# A minibinder on the helical face of a MalT-like TPR protein

The surface this binder covers is mostly helical, a strip of leucine, alanine and methionine bordered by charged side chains and a tryptophan. It belongs to a MalT-like TPR region domain-containing protein from unclassified Candidatus Rokubacteria, and the sequence may be a single domain.

Target: MAGQEPAEPAAVLERLGEALALAAELSMRPEVAHCHFSLGKLYRRIGKTEQAQEHLTTATTMFREMDMRFWLAQAERELGKVTL

Starting binder, 93 residues: EEEEEEFEELEEILEELKELRRKTNNAKTRKILAAYILALAIYLANAEIDAADAGDPDNPGMVIQILKKFKDSDFGKKHYKKIIRILKKLLKK

Predicted structure:
Amino acid sequence: MAGQEPAEPAAVLERLGEALALAAELSMRPEVAHCHFSLGKLYRRIGKTEQAQEHLTTATTMFREMDMRFWLAQAERELGKVTL
Amino acid sequence: EEEEEEFEELEEILEELKELRRKTNNAKTRKILAAYILALAIYLANAEIDAADAGDPDNPGMVIQILKKFKDSDFGKKHYKKIIRILKKLLKK
Repeated sequence: MAGQEPAEPAAVLERLGEALALAAELSMRPEVAHCHFSLGKLYRRIGKTEQAQEHLTTATTMFREMDMRFWLAQAERELGKVTL
Repeated sequence: EEEEEEFEELEEILEELKELRRKTNNAKTRKILAAYILALAIYLANAEIDAADAGDPDNPGMVIQILKKFKDSDFGKKHYKKIIRILKKLLKK
């Protein structure tokens, strides 16, 4: 059994949603991109592939614009998992 | 020391940060607290998500860098060393 599903997906979703809203309000772009990346991973894990693809595509675009190469590679890898 | 105990401490600190920010009206202080809140919230969420995928400590370095920027604030002086110690232990894994 997958013994480490996030302990409560709704709680993790809520935490990330609050972080995304705060980062966006303050224009903290690296943090916005990281929130999208994390939301994409979470949505994939809970089977919501359309939301996962939307968030990971956003994260990929933002990491590329900011030249965050390590995180871009991570986001591209995660996006590949969703599109399979 | 157990990683779960250290994660629980970081979660308590996150809630303290949110409460402190809610009570603070100073714009500079609120922005500093937001940076701490964002760093911890993102790290904790990824740790739960990545634990199911064999854990990857990629985020502790970013969190440590953000926290270093705030070490001289009132919150930073109080909590900085504890937070940094916990994150460095997690980063080694």

The structures and binding effects described here are inferred by computation, not observed in experiments. Every substitution is in the binder, and each mutant is built from and compared with the working design, the best so far.

## The hydrophobic strip

What happens when K18R and L38M enter the starting binder? They are predicted to boost binding, and the mutant becomes the working design. In helix 1, Arg18 keeps the lysine's salt bridge to target Glu18, though it approaches the like-charged Arg15. In helix 2, Met38 retains the leucine's contacts with target Ala19, Leu22, Ala23, Met28 and Glu31, and adds Leu26. Flexible methionine may fit the strip better, but the credit is shared.

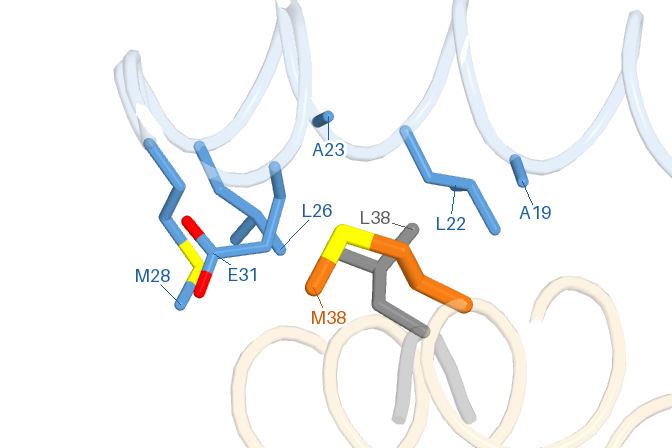
L38M beside target Ala19, Leu22, Ala23, Leu26, Met28 and Glu31, with the old side chain gray, the new one orange and target residues blue. In every panel, a dashed line is a polar contact in that particular model; the text follows the consensus of the predictions, so the two can differ.

How do A35L and A45Y fare in the same helix? Predicted binding is greatly diminished, and no reliable pose emerges. Binder Ala35 only grazes target Leu26, whereas Ala45 rests against target Leu16. Tyrosine may be too large there, although either substitution could be responsible.

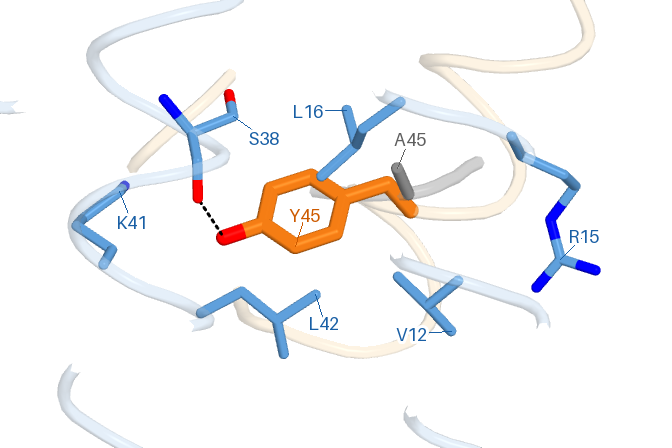
A45Y with target Val12, Arg15, Leu16, Ser38, Lys41 and Leu42.

## Around target Ser38

What do the aromatic substitutions N46W and D53Y do? The pair is predicted to diminish binding. Trp46 preserves the asparagine's hydrogen bond to target Ser38, but in the binder's loop, Tyr53 trades a salt bridge to target Arg45 for packing against Lys41. Losing that charge pair may contribute.

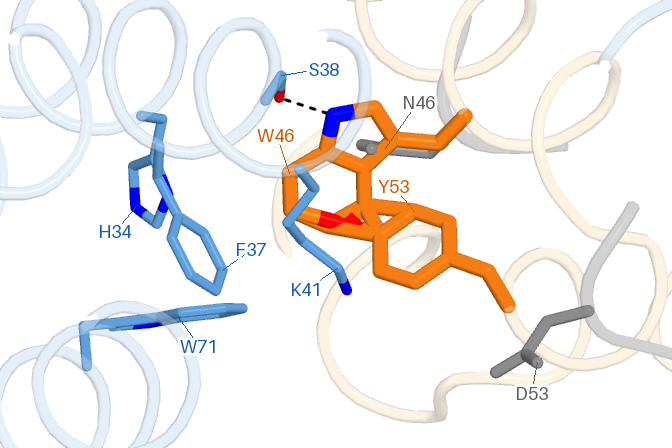
N46W and D53Y near target His34, Phe37, Ser38, Lys41 and Trp71, with the old binder laid onto the new pose.

And N46Y alone? This is also expected to diminish binding. The tyrosine hydrogen-bonds to target His34 in place of Ser38 and lies against His34, Phe37, Ser38 and Trp71. Meanwhile, binder Ala34 and Met38 lose target Leu26, suggesting that the ring makes its contacts at the expense of the fit elsewhere.

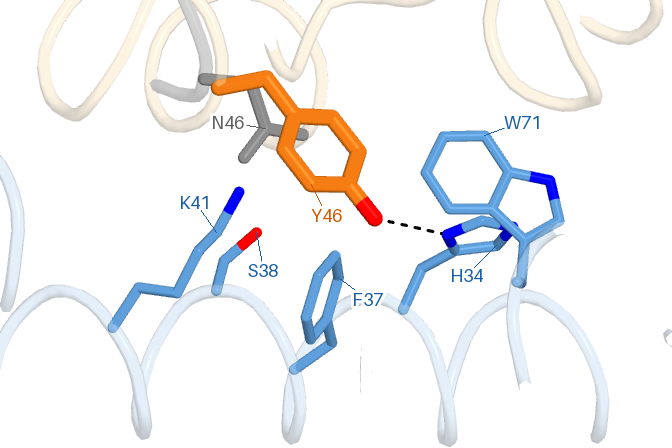
N46Y among target His34, Phe37, Ser38, Lys41 and Trp71.

## Along the binder's second helix

What follows from L44G? The prediction is sharply diminished binding. Binder Leu44 lies against target Arg15, while glycine makes no lasting contact. Binder Met38 and Ile42 also lose target Leu26 and Ala19, respectively. Glycine probably both removes useful packing and loosens the helix.

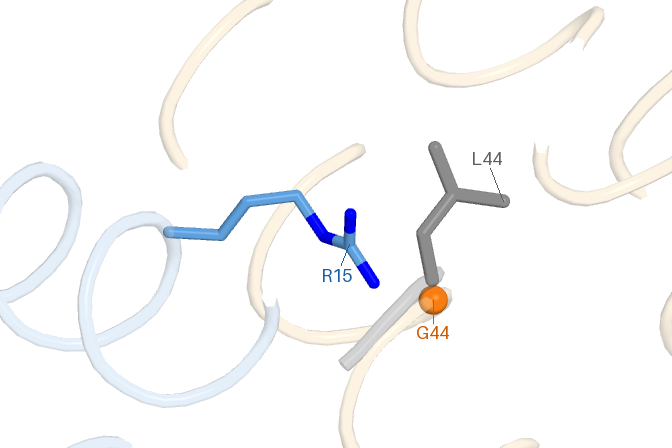
L44G beside target Arg15.

How does the combination of A34S, M38A, F70K and D74K compare? It is predicted to diminish binding. Ser34 touches target Leu22 instead of Leu26, and Ala38 keeps only Ala19 from the methionine's broad footprint. Binder positions 70 and 74 have no steady target contact before or after. The emptied strip is a likely cause, though it is not isolated.

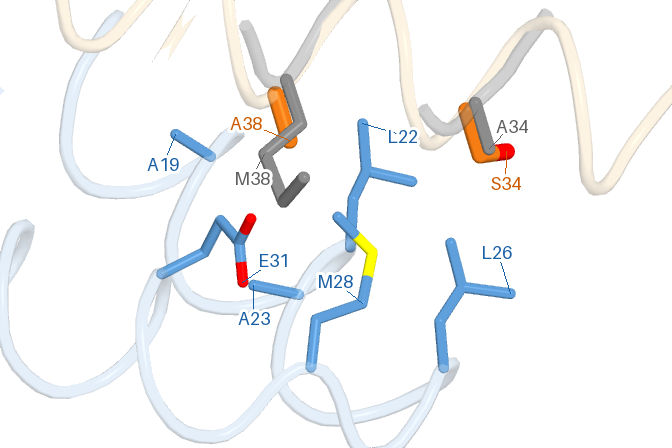
M38A and A34S with target Ala19, Leu22, Ala23, Leu26, Met28 and Glu31.

Where do A34V and D50N lead? They lead to diminished binding in the model. Val34 adds target Leu22 to the alanine's Leu26 contact, but neutral Asn50 cannot keep the salt bridge to target Lys41. Bridges from binder Arg21 to target Glu25 and binder Asp53 to target Arg45 also vanish, perhaps outweighing the added packing.

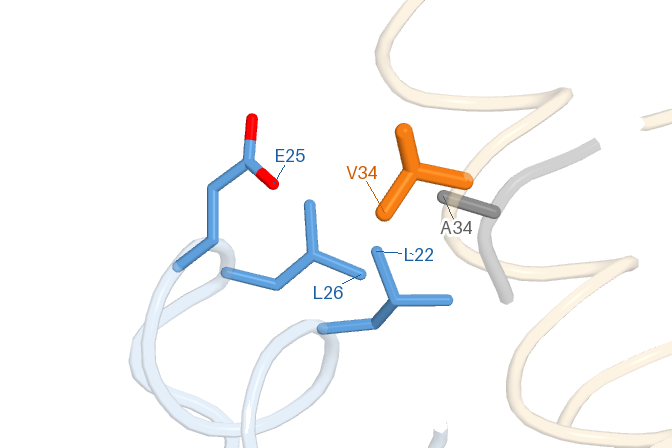
A34V beside target Leu22, Glu25 and Leu26.

What about L44K with A52F? Binding is predicted to diminish. Lys44 still lies against target Arg15, but now sets one positive charge beside another. Phe52 finds no steady partner where alanine brushed target Arg45, and binder Asp50 loses its bridge to target Lys41. Repulsion may be part of the cost.

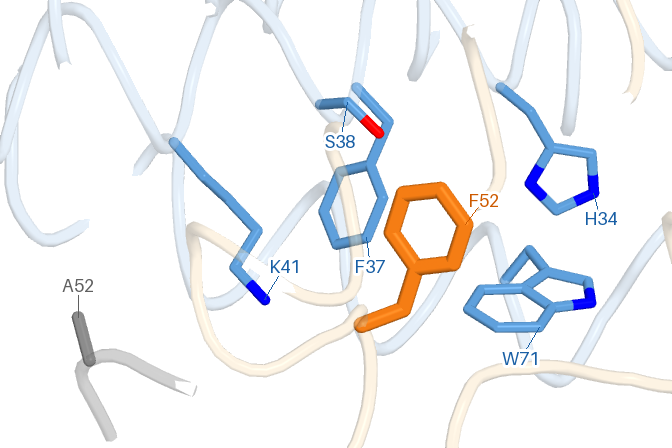
A52F with target His34, Phe37, Ser38, Lys41 and Trp71, the old binder laid onto the new pose.

What comes of pairing L44P with I49R? Computed binding is severely diminished, with no dependable pose. Proline replaces the leucine against target Arg15 and tends to break helices. Binder Ile49 nestles among target Val12, Ser38, Lys41 and Leu42, its backbone hydrogen-bonded to Arg45, so arginine would bring a charge into a partly greasy, already positive site. Either could be enough.

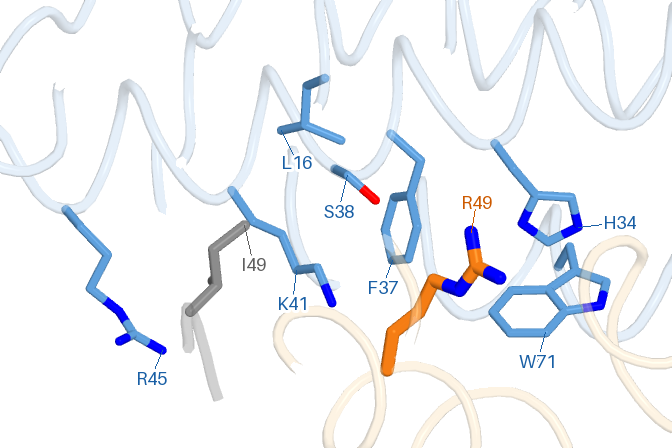
I49R with target Leu16, His34, Phe37, Ser38, Lys41, Arg45 and Trp71, the mutant laid onto the earlier design's pose.

Suppose the substitutions are M38F and I49D? These are predicted to diminish binding greatly, and the binder's placement is again uncertain. A rigid ring may not follow the strip as methionine does, and aspartate is a poor substitute for isoleucine against target Val12 and Leu42. Their effects cannot be separated.

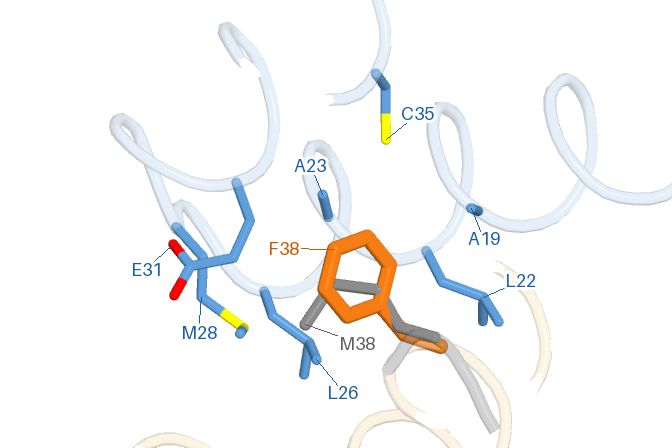
M38F with target Ala19, Leu22, Ala23, Leu26, Met28, Glu31 and Cys35.

## The Arg15 flank and the rim

What is the effect of E1S, E48A, D58N and Q65N? Together they are predicted to boost binding, and all four pass into the working design. Ala48 only skims target Val12, which the glutamate packed against. Position 58 loses a faint touch on target Lys41, while positions 1 and 65 stay without steady contacts. The binder sheds negative charge, but the contacts do not explain the gain.

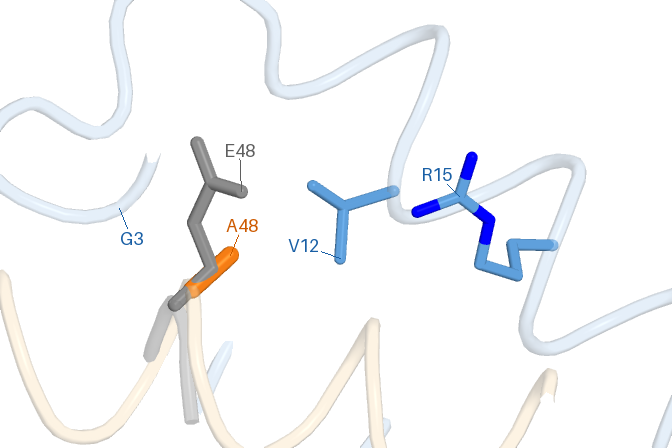
E48A near target Gly3, Val12 and Arg15.

What do E11D and A41L bring? Predicted binding is about unchanged, so neither is kept. Asp11 maintains the salt bridge to target Arg15, and Leu41 extends the alanine's Arg15 contact to Glu18 and Ala19. Binder Ile42 loses target Ala19, however, so the packing may simply be redistributed.

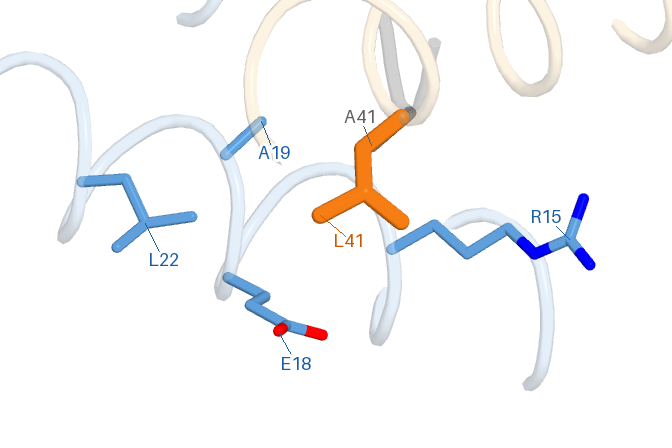
A41L against target Arg15, Glu18, Ala19 and Leu22.

How does L44P behave alongside D53Y? The model predicts drastically diminished binding and cannot place the binder reliably. The mutant gives up both the leucine against target Arg15 and the aspartate that pairs with target Arg45. Proline may distort helix 2, though neither substitution is tested alone.

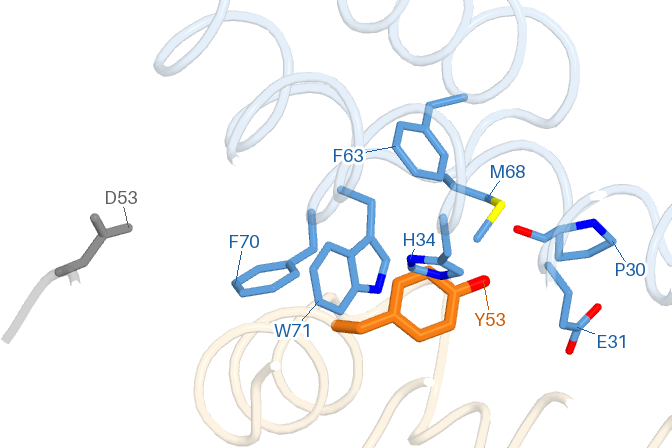
D53Y with target Pro30, Glu31, His34, Phe63, Met68, Phe70 and Trp71, the mutant laid onto the earlier design's pose.

And two arginines, I37R and A45R? They are expected to diminish binding steeply, leaving no credible pose. Binder Ile37 packs against target Glu18 and Leu22, and Ala45 against target Arg15 and Leu16. Long, charged side chains probably suit these close contacts poorly. Like tyrosine before it, arginine at 45 may lack room.

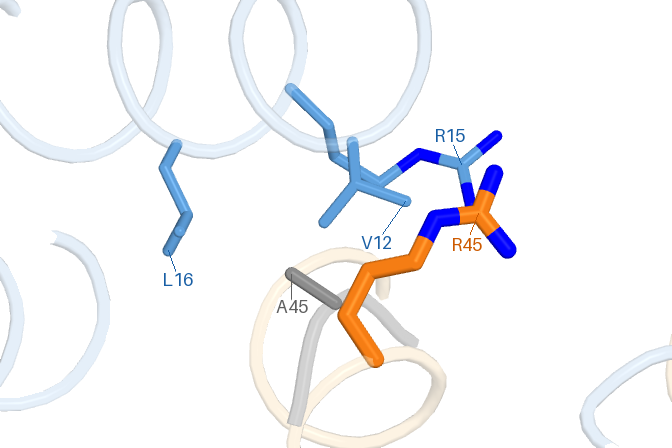
A45R with target Val12, Arg15 and Leu16, the mutant laid onto the earlier design's pose.

What does K69Q do in helix 3? Predicted binding holds roughly level, and the working design stays as it is. Lysine and glutamine both merely graze target Met28, so the charge seems to matter little.

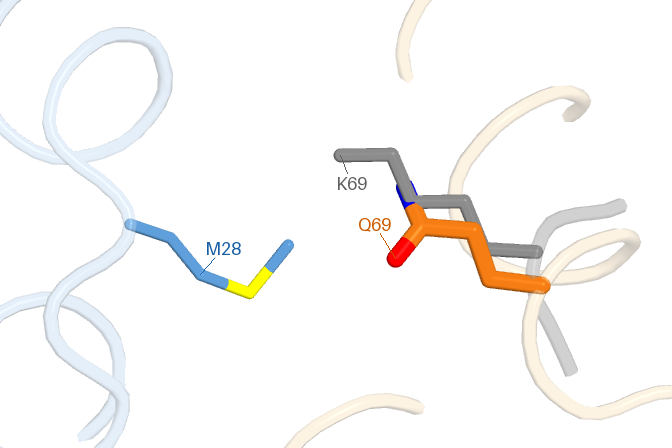
K69Q near target Met28.

What about E11A in helix 1? It leaves predicted binding much the same and is not adopted. Alanine gives up the salt bridge to target Arg15 and scarcely reaches it. A salt bridge can be worth little when water competes for both partners, which may be the case here.

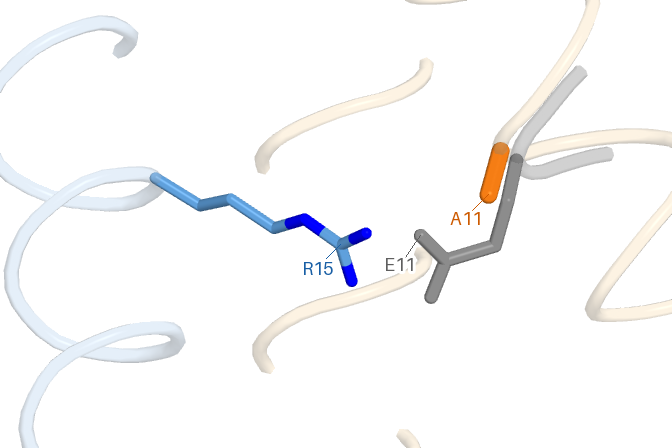
E11A beside target Arg15.

## Around target Glu31

What results from N59I and I66V in helix 3? The mutant is predicted to boost binding and becomes the working design. Ile59 packs against target Trp71, where asparagine had no steady contact, while Val66 keeps target Glu31 but releases Met28. Binder Asn46 gains a hydrogen bond to target Lys41, and Met38 loses target Leu26. Covering the tryptophan may help, but neither substitution can claim the gain alone.

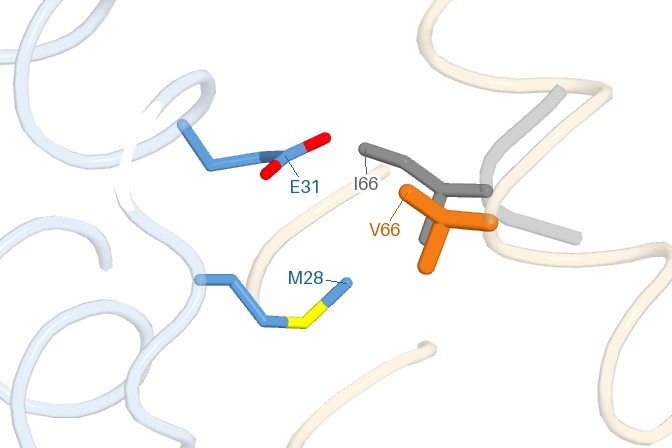
I66V beside target Met28 and Glu31.

What happens when I42L moves a side-chain branch in helix 2? A boost in binding is predicted, and the substitution is kept. Leucine retains target Cys35 but lets go of Glu31. Binder Asn46 loses its hydrogen bonds and Met38 leaves target Met28. In the binder's loop, however, the Gly55 backbone now bonds to target Lys41, and Asp56 bonds to target His34 and packs against Trp71. The benefit may come from this resettling.

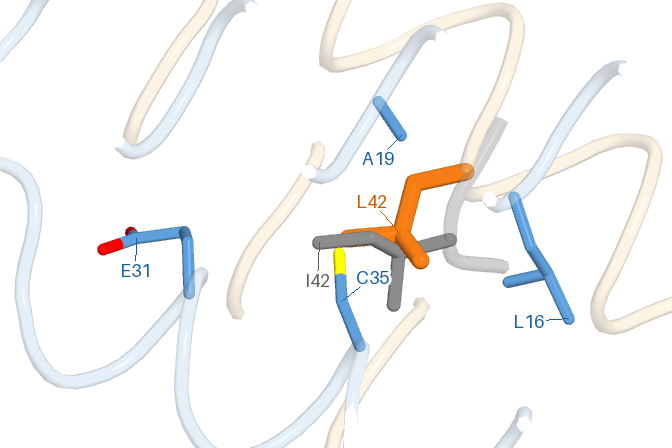
I42L with target Leu16, Ala19, Glu31 and Cys35.

## What the target wants

The best design overall carries E1S, K18R, L38M, I42L, E48A, D58N, N59I, Q65N and I66V. It is predicted to bind far better than the starting binder, with a confidently modelled interface.

Final binder: SEEEEEFEELEEILEELRELRRKTNNAKTRKILAAYIMALALYLANAAIDAADAGDPNIPGMVINVLKKFKDSDFGKKHYKKIIRILKKLLKK

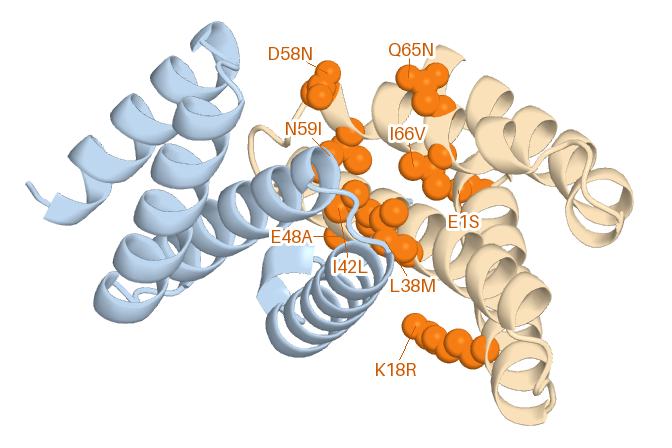
The final complex, with the target pale blue, the binder pale orange and side chains that differ from the start as orange spheres.

The predictions favor an intact helix 2 with well-fitted nonpolar side chains: Ile37 and Met38 over target Leu22, Leu42 on Cys35, Leu44 along Arg15, a small Ala45 against Leu16 and Ile49 on Val12. Beyond it, the binder's loop offers backbone hydrogen bonds to target Lys41, polar Asp56 and Asn58 meet target His34 and Trp71, and nonpolar Met62 and Val66 cover target Glu31. Binder Arg18 and Arg21 pair with target Glu18 and Glu25, while the charges at binder positions 11 and 69 appear dispensable.

The clearest things to avoid are glycine at binder position 44 and tyrosine at 46. Combined mutants also argue against proline or lysine at 44, alanine or phenylalanine at 38, bulk at 45, charge at 37 or 49, and loss of the aspartates at 50 and 53. On this surface, the predictions favor a good overall fit above extra contacts at any one position.